Client: Which surface of the target, a ThiS family protein, does this antibody Fv cover? Here are the sequences.

Target: MIKVKLYAEYRDMLGKNEIDVPCEQMTFKEIIEYISSNYKKEFLNAAIQNGKINEYMLAMVDDKMIMSIEETIKSGEILKILATAHGG

Starting design: VH: EVQLVESGGGLVQPGRSLRLSCTASGFTFSSYLMDWVRQAPGKGLEWVAEIANIRGTIHTEYAESVKGRFTISRDDSKSIVYLQMNSLRTEDTALYYCTRLSLYISGGLFYPYMDVWGKGTTVTVSS VL: DIQMTQSPSSVSASVGDRVTITCRASQSINDNLNWYQQKPGKAPKLLIYKADTLESGVPSRFSGSGSGTDFTLTISSLQPEDFASYFCQQNNLFSATFGGGTKVEME

A model of the two together, with the target as the first chain:
Amino acid sequence: MIKVKLYAEYRDMLGKNEIDVPCEQMTFKEIIEYISSNYKKEFLNAAIQNGKINEYMLAMVDDKMIMSIEETIKSGEILKILATAHGG
Amino acid sequence: EVQLVESGGGLVQPGRSLRLSCTASGFTFSSYLMDWVRQAPGKGLEWVAEIANIRGTIHTEYAESVKGRFTISRDDSKSIVYLQMNSLRTEDTALYYCTRLSLYISGGLFYPYMDVWGKGTTVTVSS
Amino acid sequence: DIQMTQSPSSVSASVGDRVTITCRASQSINDNLNWYQQKPGKAPKLLIYKADTLESGVPSRFSGSGSGTDFTLTISSLQPEDFASYFCQQNNLFSATFGGGTKVEME
Repeated sequence: MIKVKLYAEYRDMLGKNEIDVPCEQMTFKEIIEYISSNYKKEFLNAAIQNGKINEYMLAMVDDKMIMSIEETIKSGEILKILATAHGG
Repeated sequence: EVQLVESGGGLVQPGRSLRLSCTASGFTFSSYLMDWVRQAPGKGLEWVAEIANIRGTIHTEYAESVKGRFTISRDDSKSIVYLQMNSLRTEDTALYYCTRLSLYISGGLFYPYMDVWGKGTTVTVSS
Repeated sequence: DIQMTQSPSSVSASVGDRVTITCRASQSINDNLNWYQQKPGKAPKLLIYKADTLESGVPSRFSGSGSGTDFTLTISSLQPEDFASYFCQQNNLFSATFGGGTKVEME
């Protein structure tokens, strides 16, 4: 299980504080596609723009920032999805 | 004591190159994003570039005015940030500051700010 | 790019005066606004982050306010060491813009 914790506008969009992704390993892109397909289609474009993590999103794994959609997240890790304080 | 010390400034002719260094001490350098900010004589502050080492992947970004001419890099084993400045122009004349970027996180939001500044190193580009 | 417009460009004031400096962003940045002080011949120093939160060691006569596009830095009673230039900044990782600065000088 990869646990995804959602904050700010992403929590509001998905109506959930967290989502469990049932896999041993996925890239950030794959996790976003899973959530988009299973919960809300609009989340894909909210998270990924032009092959990059959206500039208004802060994605963290175990309290370290990630910057690549190809970053691998493993079972037991926690992906946190935060937002800029700016309006987006 | 947290310190940033810039070096490598000087007088150069337009079209030439110069490499600035910033030596960091007193903190876990690899955990921080680092920036260059410049100030032309008698003028305000202009952001130049930022670099992060994120889980072994380097990410950089530049102000539009320097894209394609300047390259920011870092050596985390030596706690040094570099700014390679190529194709220098007279408008690049400035005092160049190295800065440390900190991140305040609250309520699922992040707030970046520059909490440590060096004294700067002067670059003069003149014929 | 987010543009930051700061006013006035300079203020002549006396010790004890209340000084107000304003900063406007070209689009909403909510409360993600920083203030820096730069004394003559010195590097900038962080005063305020998150629009209204004082950095450690900053005297309580400094205060910040605002949200959205309009922000204010106030010095409630100007001291001799407060004659300096002041800069607002928006910052969104890998994208930062400073205001043009306000020089506070002795009348």

Consultant: It covers a largely nonpolar patch of strands, the neighboring loops and the C-terminal tail. Numbering is sequential along each chain, with no antibody scheme applied. Heavy CDR3 lies across target L58, M60 and A83, while heavy CDR2 meets target M65, I66, M67 and E71. The light chain gathers around target T84, A85 and H86 in the tail and also reaches M65 and M67. All structures and outcomes here come from computation, not from measurements of binding.

Client: What happens with heavy H59Y, heavy Y111V and light N92S?

Consultant: This variant is predicted to bind more weakly than the start, which remains the baseline, meaning the best design so far. Originally, heavy H59 rests on target M67 and heavy Y111 on target A85, while light N92 hydrogen-bonds to target T84 and the E55 backbone. The shorter valine and serine may fall short of those partners, but the variant has no reliable pose, and the three effects cannot be separated.

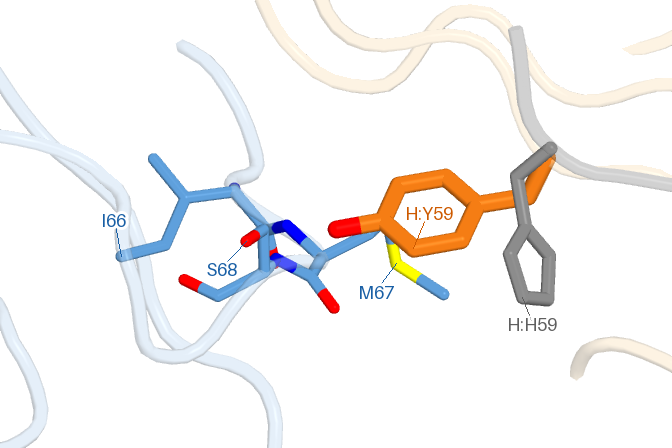
Heavy H59Y is overlaid on the baseline pose near target I66, M67 and S68, with the old side chain gray, the new one orange and target residues blue. In every panel, a dashed line is a polar contact in that particular model; the description keeps to bonds found in a majority of the models.

Client: How about heavy R55F with light I29S and N32S?

Consultant: The combination is predicted to be damaging. In the baseline, heavy R55 forms a salt bridge with target E71, and light I29 and N32 both touch target H86, the asparagine through a hydrogen bond as well. Phenylalanine cannot pair with a carboxylate, and serines offer the histidine less surface. Either could matter, though the new contacts are uncertain.

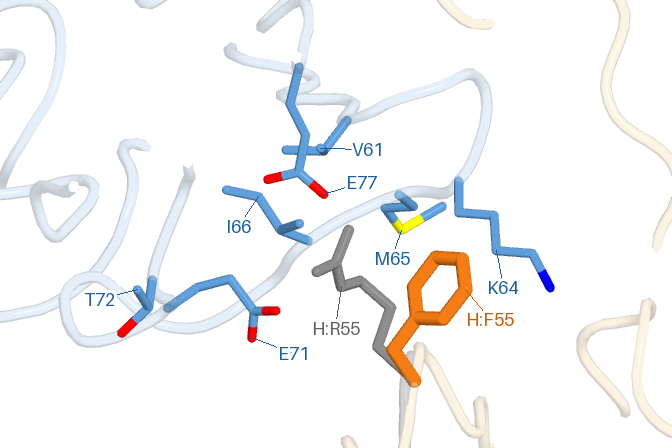
Heavy R55F is placed on the baseline pose beside target V61, K64, E71 and E77.

Client: And heavy L109P together with light I29S and L93I?

Consultant: Weaker binding is predicted. The mutations replace heavy L109 against target A83 and A85, light I29 against target H86, and light L93 against target M65. Proline might distort heavy CDR3 between two residues that hydrogen-bond to the target backbone. That is only an inference, given the accompanying mutations and the lack of a dependable structure.

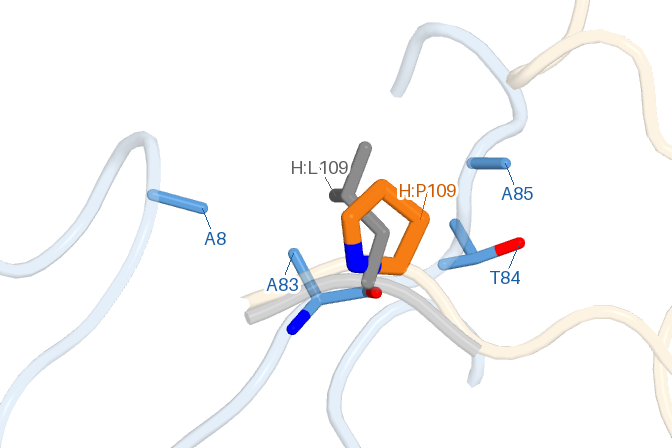
Heavy L109P is superimposed on the baseline pose with target A8, A83, T84 and A85.

Client: What does heavy F110S do alone?

Consultant: It is predicted to weaken binding. Heavy F110 lies against target L58, A83 and T84, and its backbone hydrogen-bonds to that of A83. The variant cannot be placed with confidence, but serine could in principle make the same backbone bond, so losing the large nonpolar ring is the likelier cause.

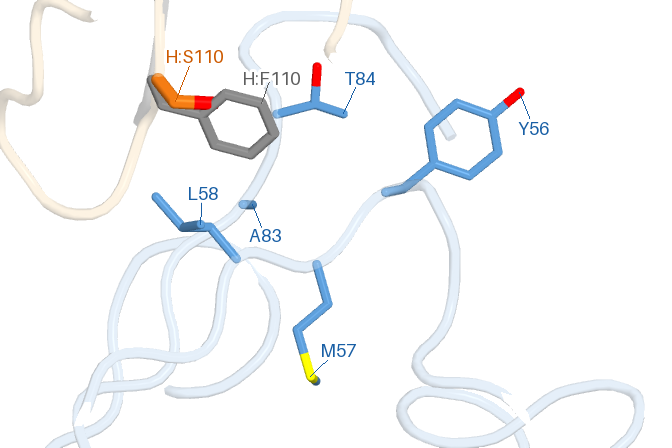
Heavy F110S is laid onto the baseline pose among target Y56, M57, L58, A83 and T84.

Client: What about heavy I105N, light I29V and light N30R?

Consultant: Together they are predicted to be damaging. Heavy I105 normally covers target M60, a greasy partner poorly suited to asparagine. Along the target's tail, light I29 touches H86 and light N30 hydrogen-bonds to the A85 backbone. Valine shortens one side chain and arginine adds bulk and charge to the other, but where they settle is unclear.

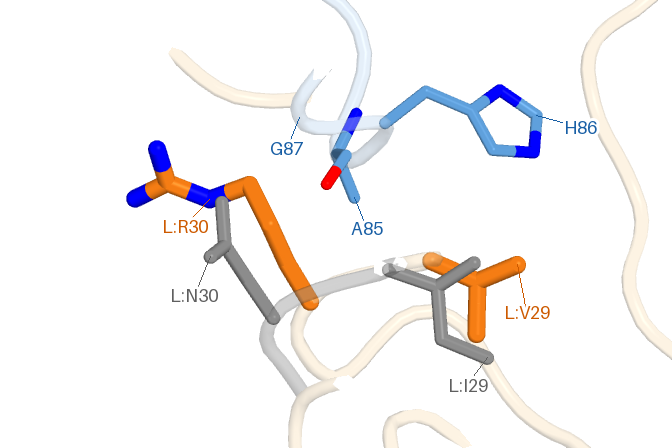
Light N30R and I29V are shown beside target A85, H86 and G87.

Client: How does heavy L109Y fare?

Consultant: This variant is predicted to bind more tightly, and it becomes the baseline. Tyrosine keeps leucine's contacts with target A83 and A85 and extends to target A8 and T84. Its broad, flat ring probably covers these small residues more fully, outweighing the loss of packing between light N32 and target H86.

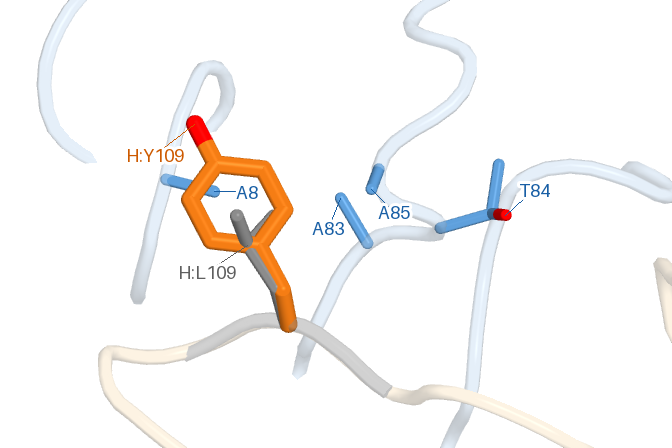
Heavy L109Y is shown against target A8, A83, T84 and A85.

Client: On that baseline, what comes of heavy R55H with light N92L and L93M?

Consultant: Binding is predicted to be far weaker. Histidine is shorter than arginine and mostly neutral, so it is unlikely to preserve the salt bridge to target E71. Leucine cannot make light N92's side-chain hydrogen bonds to target E55 and T84, and light L93M alters a partner of target M65. No trustworthy pose emerges to show which change matters.

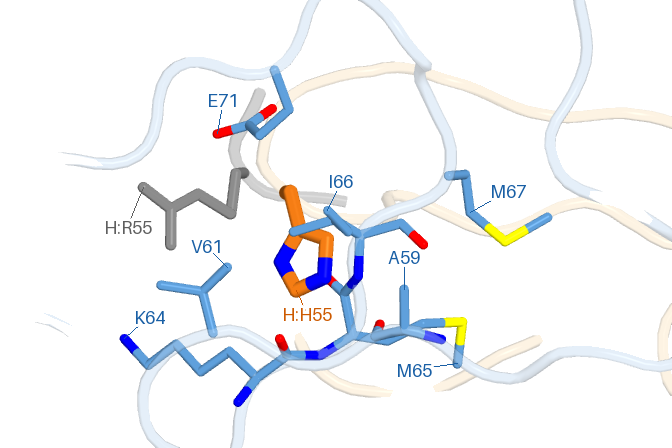
Heavy R55H is overlaid on the baseline pose near target V61, K64, M65 and E71.

Client: What is the effect of heavy F110H?

Consultant: It is predicted to be severely damaging. In this baseline, the phenylalanine contacts target M57, L58, A83 and T84. Histidine's placement is unresolved, but its smaller, more polar ring presumably suits that hydrophobic surface poorly. Aromatic character alone seems insufficient.

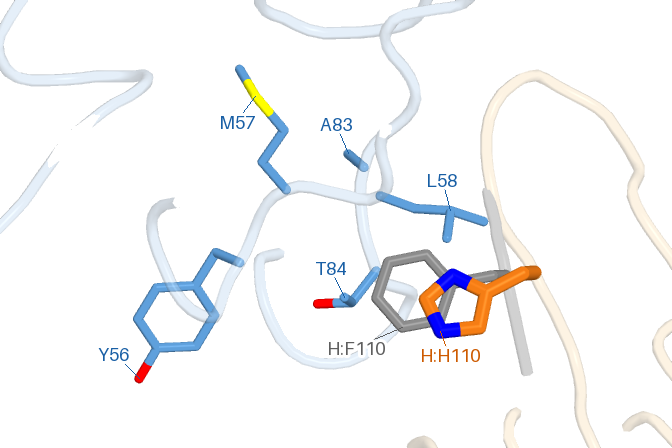
Heavy F110H is shown with target Y56, M57, L58, A83 and T84.

Client: And heavy Y109W?

Consultant: The variant is predicted to bind much more weakly. Tyrosine spans target A8, A83, T84 and A85, whereas tryptophan yields no convincing arrangement of the complex. Its fused rings may be too bulky for the site, or tyrosine's hydroxyl may contribute something the contacts do not reveal.

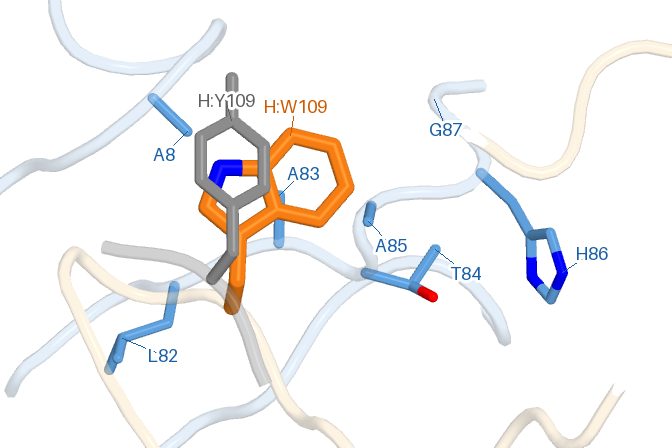
Heavy Y109W is set on the baseline pose beside target A8 and the stretch from L82 to G87.

Client: What do light N30L, N91R and N92L do together?

Consultant: They are predicted to be strongly advantageous, and all three enter the baseline. Light L30 gives up the hydrogen bond to target A85 but lies against A85 and H86. Light L92 trades its hydrogen bonds for packing against target E55, Y56 and T84, and heavy F110 now reaches target Y56 too. Light position 91 has no consistent target contact before or after.

Burying nonpolar surface around target Y56 may be worth more than the lost hydrogen bonds, although no mutation can take sole credit. Light N92L also appears in the damaging variant with heavy R55H, so it does not guarantee a gain.

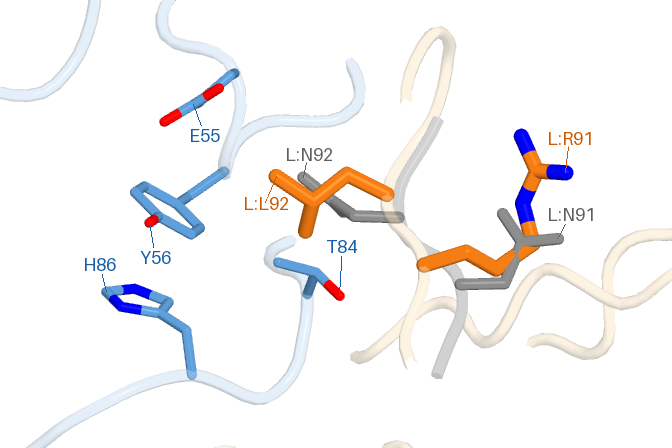
Light N92L and N91R are shown with target E55, Y56, T84 and H86.

Client: What about heavy I54L, light L30G and light R91N?

Consultant: Tighter binding is predicted, making this variant the baseline. Heavy L54 retains target M65 and M67 but lets go of I66. Light G30 replaces side-chain packing with a backbone-to-backbone hydrogen bond to target A85, perhaps because glycine lets the tail approach closely. The restored light N91 only grazes target H86.

Elsewhere, heavy L33 gains contact with target M65, and heavy R55 gains contact with target V61 and a salt bridge to E77, while light N32 loses target A85. The benefit belongs to the set as a whole.

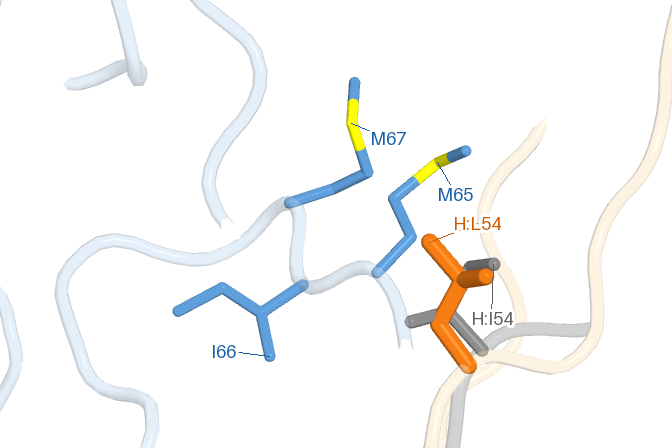
Heavy I54L is shown next to target M65, I66 and M67.

Client: How does heavy Y109V compare with that?

Consultant: It is predicted to bind far more weakly. Valine still touches target T84 and A85 but misses A8 and A83. Heavy I105 also loses target M60, light I29 loses target H86, and light G30 loses its backbone bond. New contacts from heavy H59 and F110 apparently do not compensate, suggesting that the tyrosine helps seat both chains.

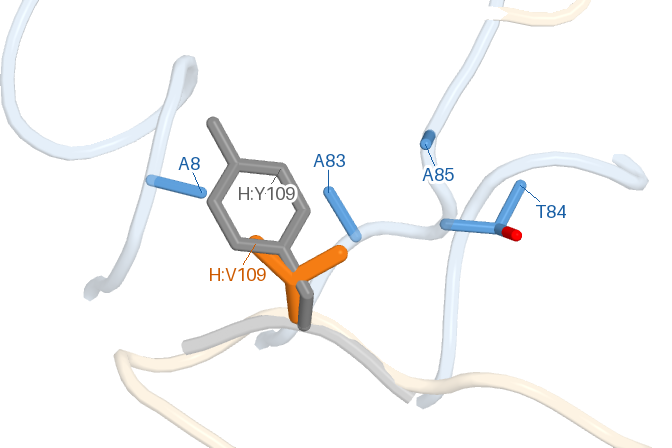
Heavy Y109V is shown facing target A8, A83, T84 and A85.

Client: What happens with heavy F110L?

Consultant: This mutation is predicted to be very damaging. Phenylalanine spans target Y56, M57, L58, A83 and T84, while leucine keeps only the packing against L58 and the backbone bond to A83. Farther away, heavy R55 stops packing against target E71, the heavy E61 salt bridge to target K52 disappears, and so does the light Q27 hydrogen bond to target Y56. Taken with serine and histidine, this suggests the site needs both breadth and hydrophobicity.

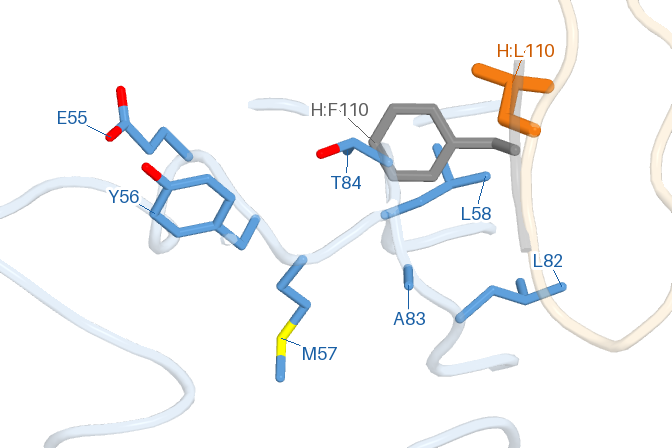
Heavy F110L is shown amid target Y56, M57, L58, A83 and T84.

Client: And the heavy mutations A52I, R55G and Y109I?

Consultant: Much weaker binding is predicted. Glycine removes heavy R55's salt bridges to target E71 and E77, its hydrogen bond to the T72 backbone and its packing against V61 and K64. Heavy I109, like valine, misses target A8 and A83. Heavy I52 merely brushes target M65, where alanine has no steady contact. The binder also shifts, losing contacts with target Y56, M60 and H86. The changes at heavy 55 and 109 are both plausible causes.

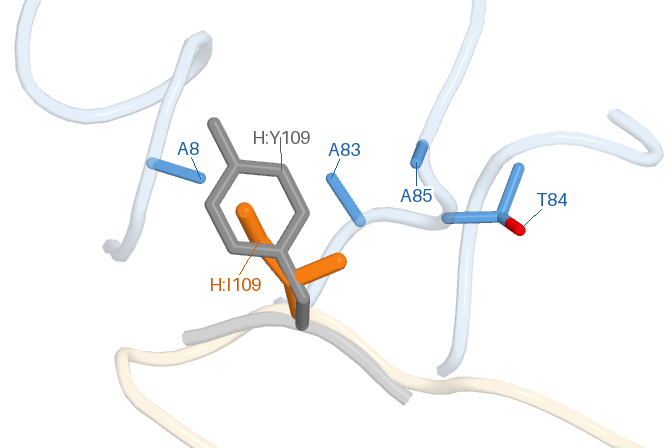
Heavy Y109I is shown alongside target A8, A83, T84 and A85.

Client: What comes of heavy L33G, heavy I105M and light L93M?

Consultant: The set is predicted to be highly damaging. Heavy G33 loses leucine's contact with target M65. Both methionines keep their predecessors' partners: target M60 and L82 for heavy 105, and target M65 for light 93. Meanwhile, heavy F110 and light Q27 lose target Y56, and heavy E61 loses its salt bridge. Removing heavy L33 is the most visible local change, but the flexible methionines may also fit less well.

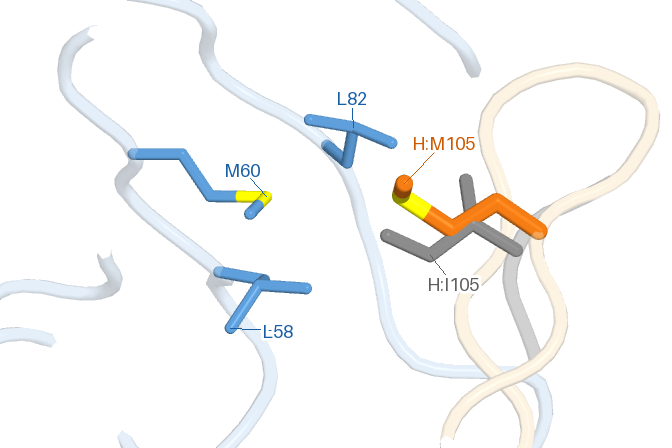
Heavy I105M is shown near target L58, M60 and L82.

Client: How about heavy R55L, heavy Y109L and light G30S?

Consultant: This variant is predicted to bind far more weakly. Leucine at heavy 55 has no charge to offer target E71 and E77, and leucine at heavy 109 undoes the earlier advantageous mutation. Serine might also disturb light G30's backbone bond to target A85. These explanations rest on the baseline, since the variant's pose is too uncertain to interpret.

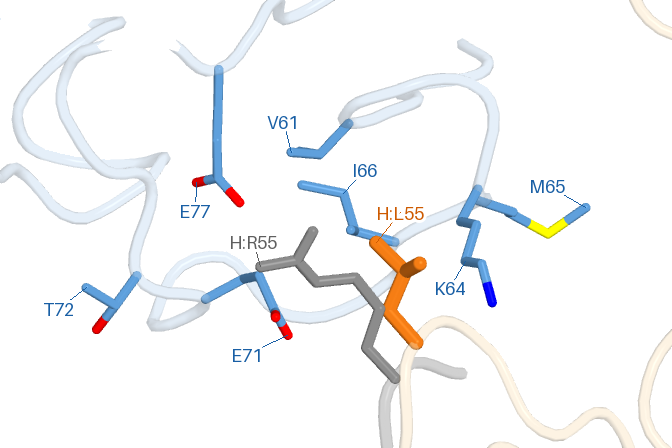
Heavy R55L is superimposed on the baseline pose with target V61, K64, E71, T72 and E77.

Client: Which design ranks highest overall?

Consultant: The one carrying heavy I54L, heavy L109Y, light N30G and light N92L relative to the start. It is predicted to bind far more tightly than the starting design, and its interface is modelled with confidence.

Its sequence: VH: EVQLVESGGGLVQPGRSLRLSCTASGFTFSSYLMDWVRQAPGKGLEWVAEIANLRGTIHTEYAESVKGRFTISRDDSKSIVYLQMNSLRTEDTALYYCTRLSLYISGGYFYPYMDVWGKGTTVTVSS VL: DIQMTQSPSSVSASVGDRVTITCRASQSIGDNLNWYQQKPGKAPKLLIYKADTLESGVPSRFSGSGSGTDFTLTISSLQPEDFASYFCQQNLLFSATFGGGTKVEME

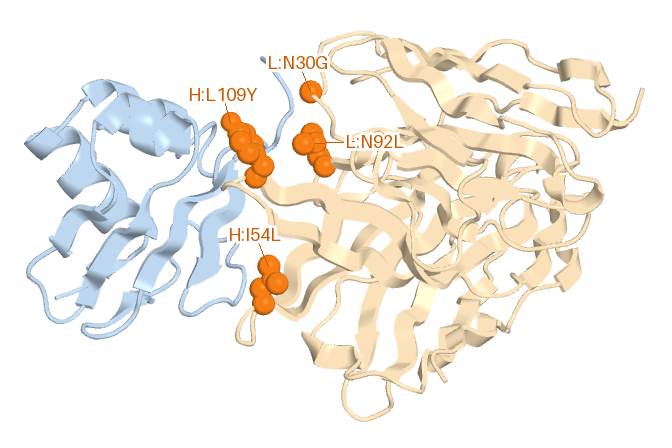
The whole final complex is shown with the target pale blue, the binder pale orange and the side chains that differ from the start as orange spheres.

Client: So what does this target want from a binder?

Consultant: The predictions most clearly favor two adjacent rings in heavy CDR3, supported by backbone hydrogen bonds to target A83. Tyrosine at heavy 109 covers target A8 and A83 through A85, outperforming leucine, valine and tryptophan. Phenylalanine at heavy 110 covers target Y56 through L58, outperforming serine, histidine and leucine.

The other preferences come from combined mutations and are less certain. The predictions favor arginine at heavy 55 facing target E71 and E77, leucines at heavy 33, heavy 54 and light 93 around target M65, and isoleucine at heavy 105 over target M60. They also favor leucine at light 92 against target Y56 and glycine at light 30 beside target A85, with light I29 and N32 kept next to target H86. They argue against resizing either heavy CDR3 ring, removing the charge at heavy 55, or putting tiny or polar side chains in place of the aliphatic ones that cover the target's methionines.